The target was a protein containing the C-terminal domain of the microcin J25-processing protein McjB: MSAQVTLDERALLPWWRRAVALCAVFAARLLVRLPPGRLRRVLTRVCRGARPAGAESAARAREAVVAVSLRCAGPYCLQRSVATALLCRLSGQWPDWCTGVRTEPFRAHAWVEAEGVPVGEDAAGLRGFRVLLRVSASGRRAG

The starting binder was a nanobody: QVQLQESGGGLVQPGGSLRLSCAASGTDYSLWVVGWYRQAPGKERELVASIIGDDRIKYAESVEGRFTISRDNVKNTLYLQMNSLKPEDTAMYYCRDFLIESWGQGTQVTVSS

The predicted pose of the binder on its target:
């Protein structure tokens, strides 16, 4: 009886996608240690040259981030949002990176938006939030 | 998980001063949207002071001009300088990080003669 060696090419693709998401998660973990103004400046430089992310692309990036990181699946919205934006950047895109606060009750949150819509967030849960920081792709296709 | 540890409370006379500190364990995070709450016996917790983002600072009306909130992102520590203390300031003081929604254990401040 002869043995046949075969490779499952599909198993390698999910592993590579997970590895890239882990790199974004790790980079985000380092970046969120920066003070707010410094983080804004870094992300502004990183998004330079990127196109605005589409809603599906941003949603897939966010899903990948939460799939590989228990911290990002949980309450660490700042790291999750930065990792999501970085993962989009690796494919030449950038979602709007946002942080904001609400006063009744007082809450803070960080998220990404694509096509004007928060990605992977409950829209009712973001009701009443004011955006404090926003980093968008330069996006001046007309100008 | 990030844990917050308050310190610096104690007993002081009216008119005295205290400086509260809140150290963030876990060290992976800058303090972005943070604040101090206090809870007097039999009362609800109330927000005393907050820092929002780079430089937006808010104070409760009852402490404005007497308390100063500050943050050291290198040491990952939040401070509350409390001057001209009054008996009404007697409470358990808590720090909070609003992005990860964590609380400290609290530190007792007692102002009495």
């Amino acid at each position: 009886m002869s043995a046949q060696v075969t490779l499952d090419e599909r198993a390698l693709l999910p592993w590579w996608r997970r590895a890239v998401a882990l790199c974004a998660v790790f980079a985000a973990r380092l970046l969120v240690r920066l003070p707010p103004g410094r983080l804004r400046r870094v992300l502004t430089r990183v998004c330079r040259g990127a196109r605005p992310a589409g809603a599906e692309s941003a949603a897939r990036a966010r899903e990948a981030v939460v799939a590989v990181s228990l911290r990002c699946a949980g309450p660490y919205c700042l790291q999750r949002s930065v990792a999501t934006a970085l993962l989009c950047r690796l494919s030449g895109q950038w979602p709007d990176w946002c942080t904001g606060v609400r006063t009744e009750p007082f809450r803070a949150h960080a998220w990404v938006e694509a096509e004007g819509v928060p990605v992977g967030e409950d829209a009712a849960g973001l009701r009443g939030f004011r955006v404090l920081l926003r980093v968008s792709a330069s996006g001046r296709r007309a100008g | 998980q990030v844990q917050l540890q308050e310190s610096g409370g104690g007993l002081v006379q009216p008119g005295g001063s205290l400086r509260l500190s809140c150290a963030a364990s876990g060290t992976d995070y800058s303090l972005w949207v943070v604040g101090w709450y206090r809870q007097a016996p039999g009362k609800e917790r109330e927000l005393v002071a907050s820092i929002i983002g780079d430089d937006r600072i808010k104070y409760a009306e009852s402490v404005e001009g007497r308390f100063t909130i500050s943050r050291d992102n290198v040491k990952n520590t939040l401070y509350l300088q409390m001057n001209s203390l009054k008996p009404e300031d007697t409470a358990m003081y808590y720090c909070r990080d609003f992005l990860i929604e964590s609380w400290g254990q609290g530190t007792q401040v007692t102002v009495s003669s």

The site spanned the target's helices (R29, V32, P36, L78), strands (W97, T99, R107 to A110, L132, L133) and loops (Y76, F106). All three of the nanobody's binding loops, CDR1 to CDR3, touched it. Residues are numbered sequentially along each chain, not by an antibody scheme.

Every structure here, like every gain, loss or tie, was computed rather than measured. Each mutant was built on and compared with the best design so far, called the reference.

The L99Y mutant was predicted to associate with the target more readily than the starting design. In CDR3, leucine had rested against the target's A108 and H109. Tyrosine kept both, reached C77 and L78, and hydrogen-bonded to the target's T99, so its length and hydroxyl probably helped. Binder residues W32 and F98 also gained hydrogen bonds to the target backbone. This became the reference.

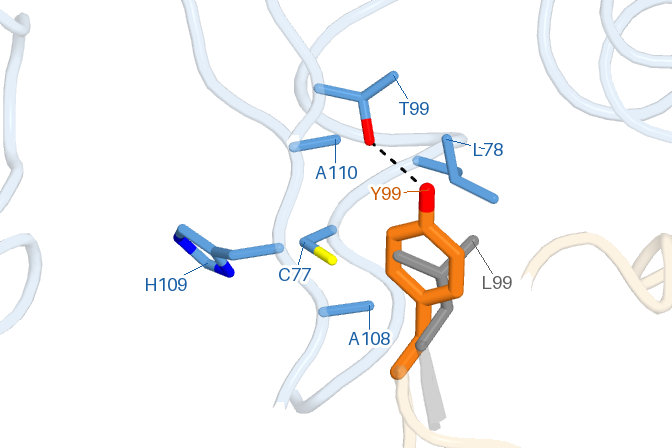
L99Y, with the old side chain gray, the new one orange, and target residues including C77, L78 and T99 blue. These views use one predicted model apiece and draw its polar contacts as dashes; only those that persist from model to model count as bonds in the text.

With Y99W included, the binder was expected to underperform the reference by a wide margin. Tryptophan touched the same target patch plus A110, but lost the hydrogen bond to the target's T99. Extra surface apparently could not replace a well-placed hydroxyl.

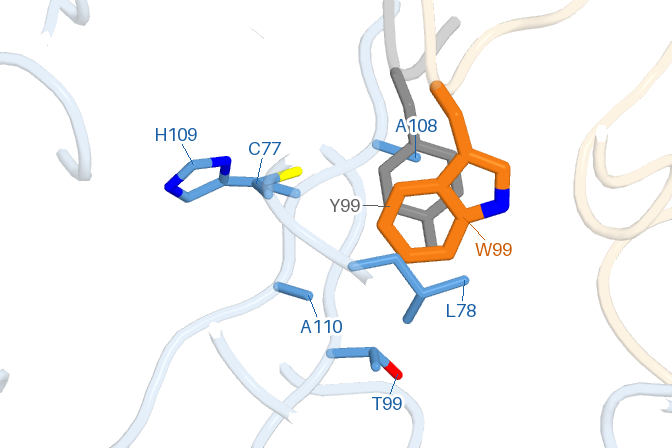
Y99W beside target residues T99, H109 and A110.

Versus the reference, W32K was modelled as a far weaker binder. This CDR1 tryptophan had nestled against the target's P36, L39, L78, W97 and T99 and hydrogen-bonded to the L34 backbone. With lysine, no reliable arrangement of the complex emerged, plausibly because a flexible, charged chain suited this largely hydrophobic patch poorly.

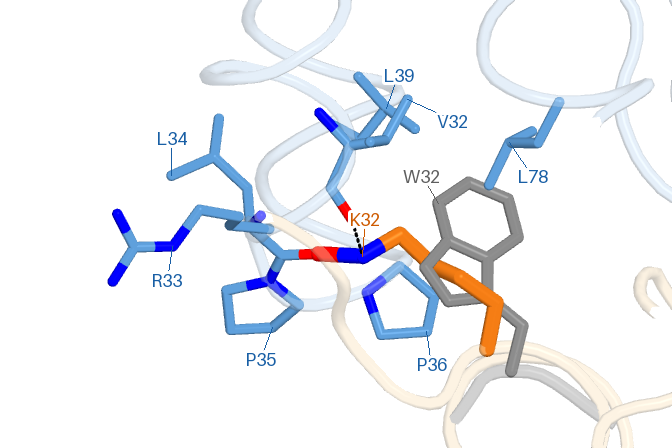
W32K near target residues L34, P36, L39 and L78.

The predicted outcome of W32Y was a large loss of binding. Again the binder could not be placed with confidence. An aromatic ring alone seemed insufficient, perhaps because tyrosine lacks the breadth of tryptophan and its ring NH donor.

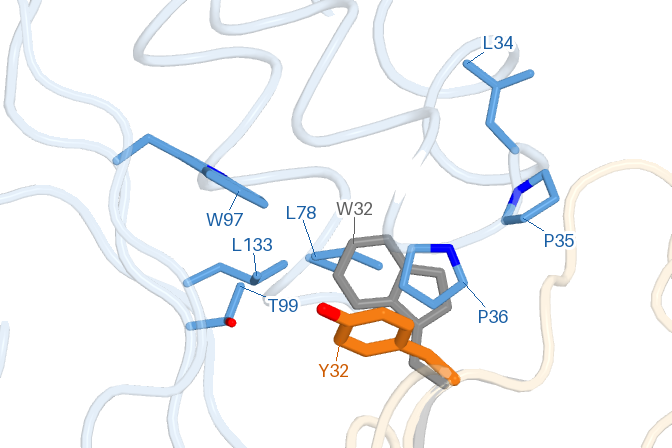
W32Y among target residues P36, L78 and W97.

Honestly, the T27Y mutant looked like a wash in the predictions. This CDR1 threonine had only grazed the target's R33, R71 and Y76, and tyrosine merely brushed R33. The larger side chain found little to hold, and threonine stayed.

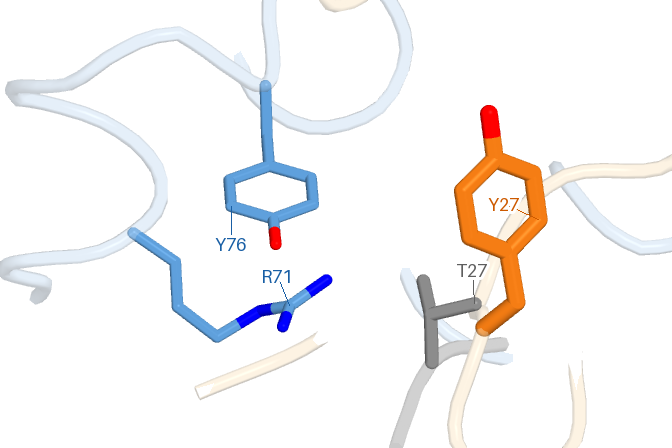
T27Y with target residues R71 and Y76.

The F98S mutant was computed to associate far less readily than the reference. In CDR3, phenylalanine had lain against the target's F106 and R107 while its backbone hydrogen-bonded to that of A108. Serine touched F106 and A108 but lost both that bond and the R107 contact, suggesting that a larger side chain helped seat the backbone.

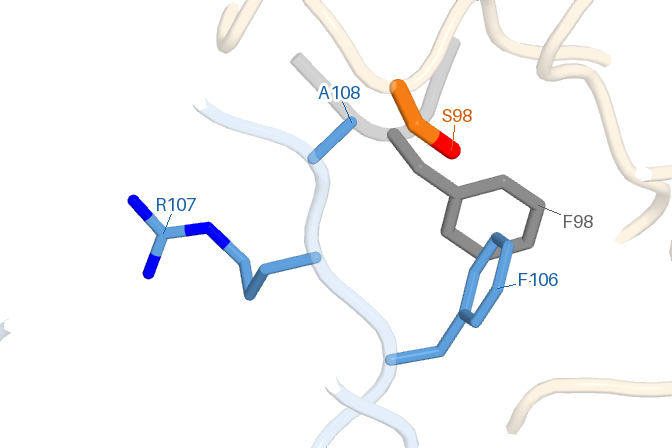
F98S beside target residues F106, R107 and A108.

As long as it carried F98M, the binder was expected to outbind the reference. Methionine preserved the backbone bond and the contacts with the target's F106 and R107, and added packing against A108. Its flexible, nonpolar chain may have followed the surface better than a rigid ring. Binder residues S50 and I100 also picked up the target's F106 and Y76, respectively. F98M joined L99Y in the reference.

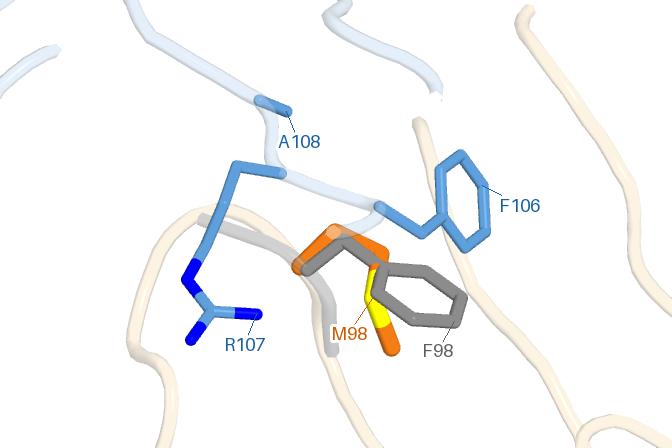
F98M beside target residues F106, R107 and A108.

Against this reference, Y29N was predicted to be about as good a binder. The CDR1 tyrosine had only skimmed the target's V32, and asparagine similarly skimmed V32 and R33. Little direct contact was at stake, and the substitution was not kept.

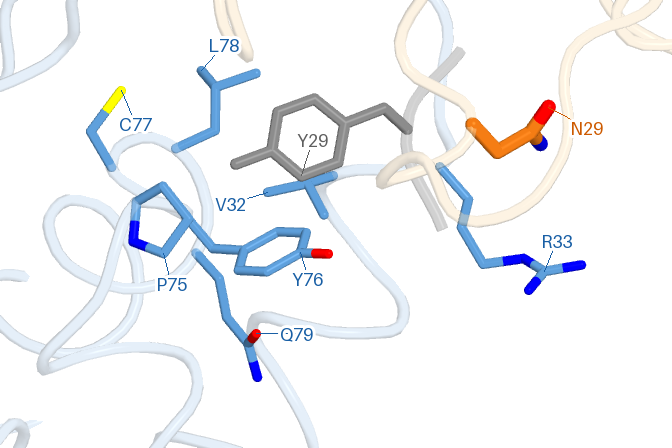
Y29N near target residues V32, R33 and Y76.

The computed result of I52L was a large loss of binding. In CDR2, isoleucine had bridged the target's F106 and L132, whereas leucine reached only F106. Binder residues V2 and E101 also lost their packing against the target's Y76 and R107, respectively. Since leucine and isoleucine are isomers, the position of the branch probably mattered.

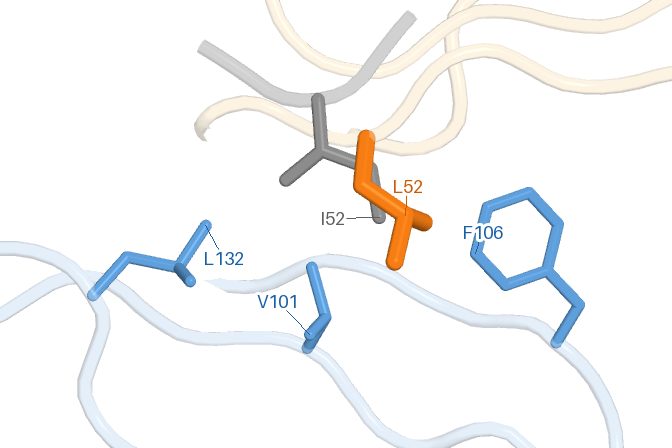
I52L with target residues V101, F106 and L132.

Frankly, the modelled S30N mutant looked no different from the reference. In CDR1, it exchanged serine's contact with the target's R33 for hydrogen bonds to the V32 and L34 backbone. New hydrogen bonds often only repay the cost of shedding water, which might explain the tie. Serine stayed.

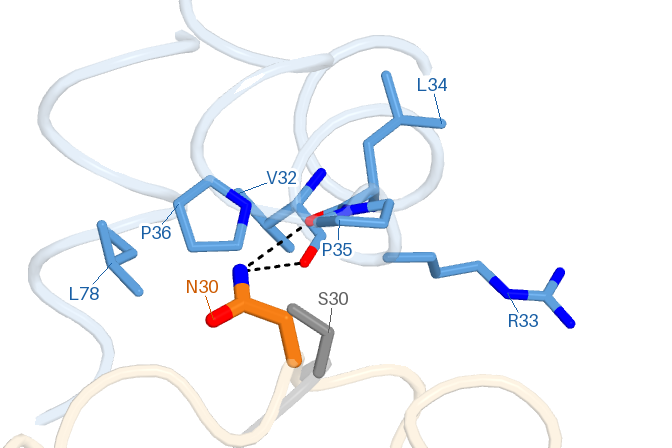
S30N alongside target residues V32, R33 and L34.

The M98D mutant was predicted to associate much less readily than the reference, and it yielded no trustworthy pose. Methionine had covered the target's F106, R107 and A108. A short, charged aspartate probably could not replace that packing, even with a positive arginine nearby.

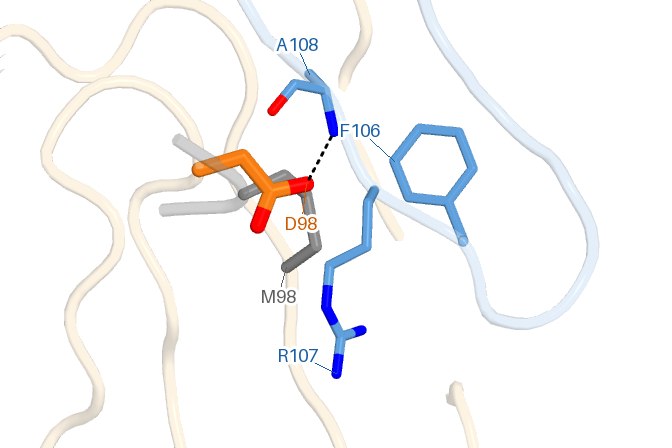
M98D near target residues F106, R107 and A108.

With W32Y included, this time alongside M98, the binder was expected to underperform the reference. Tyrosine touched the target's P36, T99 and L133, but gave up P35, L39, L78, W97 and the hydrogen bond to L34. The setback was smaller than before, yet in both backgrounds the patch seemed to favor tryptophan.

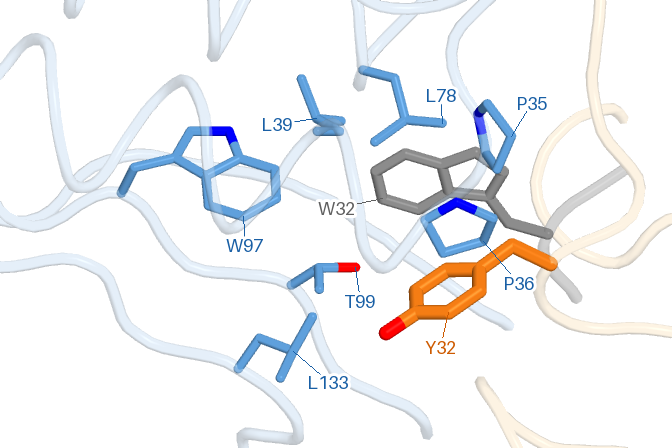
W32Y among target residues P36, L39, W97 and L133.

Versus the reference, Y29I was modelled as a much weaker binder. Isoleucine had no stable target contact, and binder residues V2, D28 and M98 lost packing against the target's Y76, R29 and R107, respectively. Losing tyrosine's faint touch on the target's V32 hardly explained this. Since asparagine was tolerated, isoleucine's branching near the backbone may have disturbed the loop.

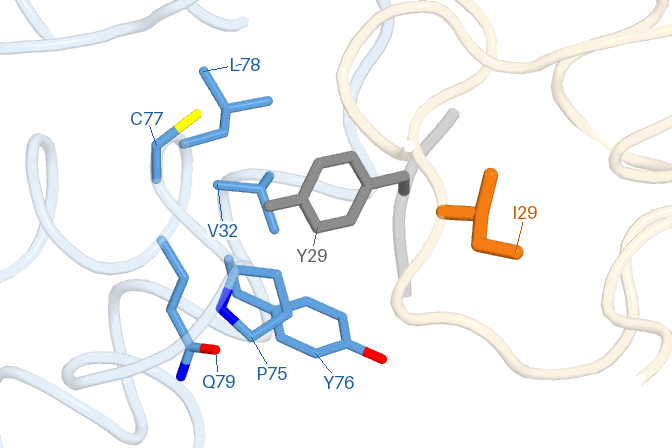
Y29I near target residues V32, Y76 and L78.

The predicted effect of Y99T was a steep loss of binding, with no dependable pose. Threonine retained a hydroxyl, but was presumably too short to reach the target's T99 or to cover C77 and L78 as tyrosine had.

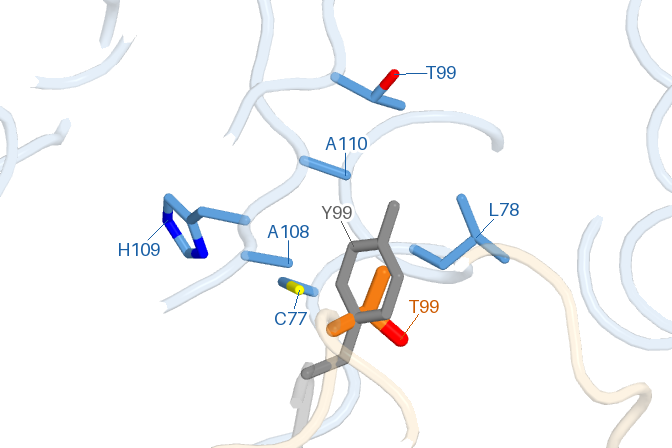
Y99T with the target's C77, L78 and T99.

Honestly, the G53F mutant looked like an improvement in the predictions. This CDR2 glycine had scarcely reached the target's P36, while phenylalanine lay against P36, L132 and L133. Covering that hydrophobic surface apparently outweighed the contact with L132 that the binder's I52 lost. G53F was carried into the reference.

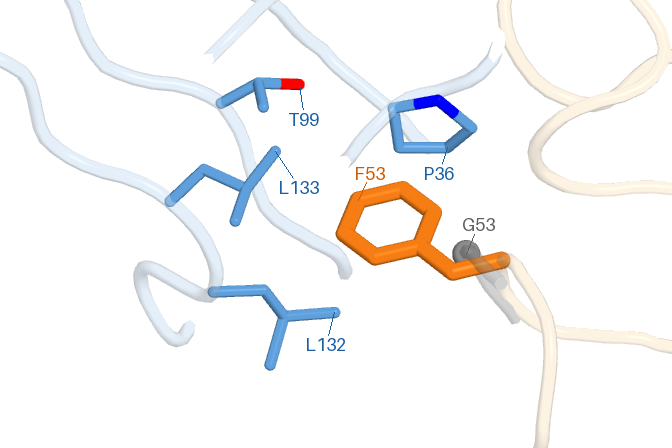
G53F beside target residues P36, L132 and L133.

The V34A mutant was computed to associate about as readily as the reference. This CDR1 valine had made no lasting target contact, and alanine only grazed the target's F106. The binder's I100 gained a contact with the target's P75 without evident benefit, and valine stayed.

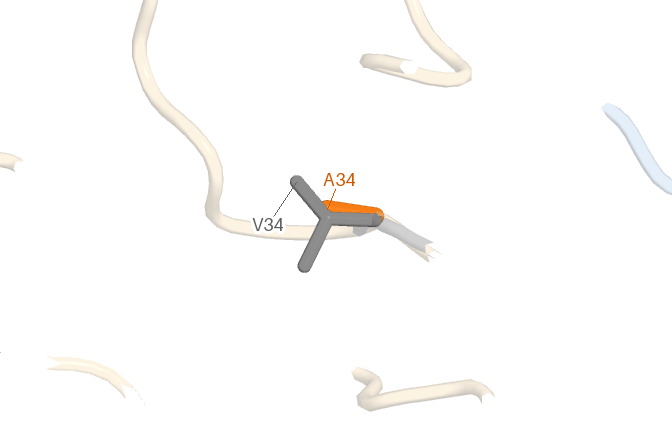
V34A, with no target residue close enough to be drawn.

With F53V in place, the binder was expected to fall far short of the reference. Valine still met the target's P36 and L132 but missed L133, and the binder's D28 lost packing against the target's R29. Being hydrophobic was apparently not enough without the ring's reach.

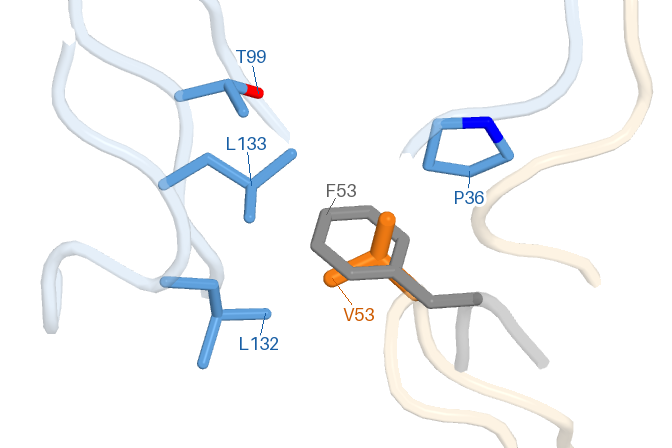
F53V beside target residues P36, L132 and L133.

The best design combined L99Y, F98M and G53F. It was predicted to bind far better than the start, with a confidently modelled interface: QVQLQESGGGLVQPGGSLRLSCAASGTDYSLWVVGWYRQAPGKERELVASIIFDDRIKYAESVEGRFTISRDNVKNTLYLQMNSLKPEDTAMYYCRDMYIESWGQGTQVTVSS

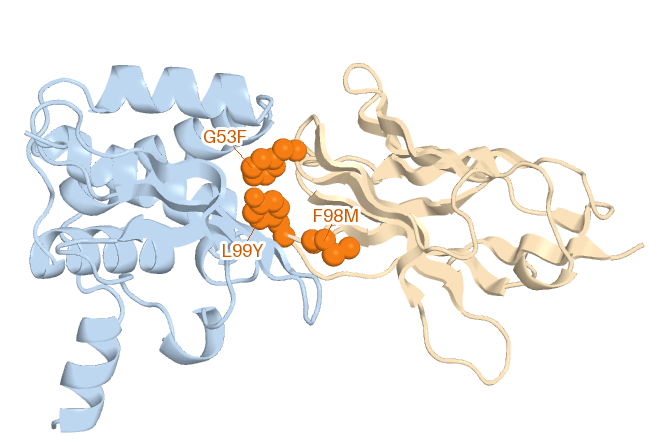
The final complex, with the target pale blue, the binder pale orange, and the side chains changed by G53F, F98M and L99Y as orange spheres.

The predictions favored a binder that covered this target's hydrophobic patches with closely fitted side chains. Two binder positions paired a ring with a hydrogen bond: tryptophan at 32, bonding to the target's L34 backbone, and tyrosine at 99, bonding to the target's T99. Position 98 did best with flexible, nonpolar methionine along the target's F106 to A108. In CDR2, isoleucine at 52 met the target's F106, and phenylalanine at 53 spanned P36, L132 and L133. Salt bridges from the binder's D28 to the target's R29 and R71, and from its E101 to R107, accompanied this core, though their importance went untested.

The predictions disfavored charge at binder positions 32 and 98, small side chains at 53, 98 and 99, and isoleucine at 29. Even the conservative-looking W32Y, I52L and Y99W were costly, while the substitutions tried at 27, 30 and 34 made little difference. At the core of this interface, a side chain's exact shape appeared to matter as much as its chemical class.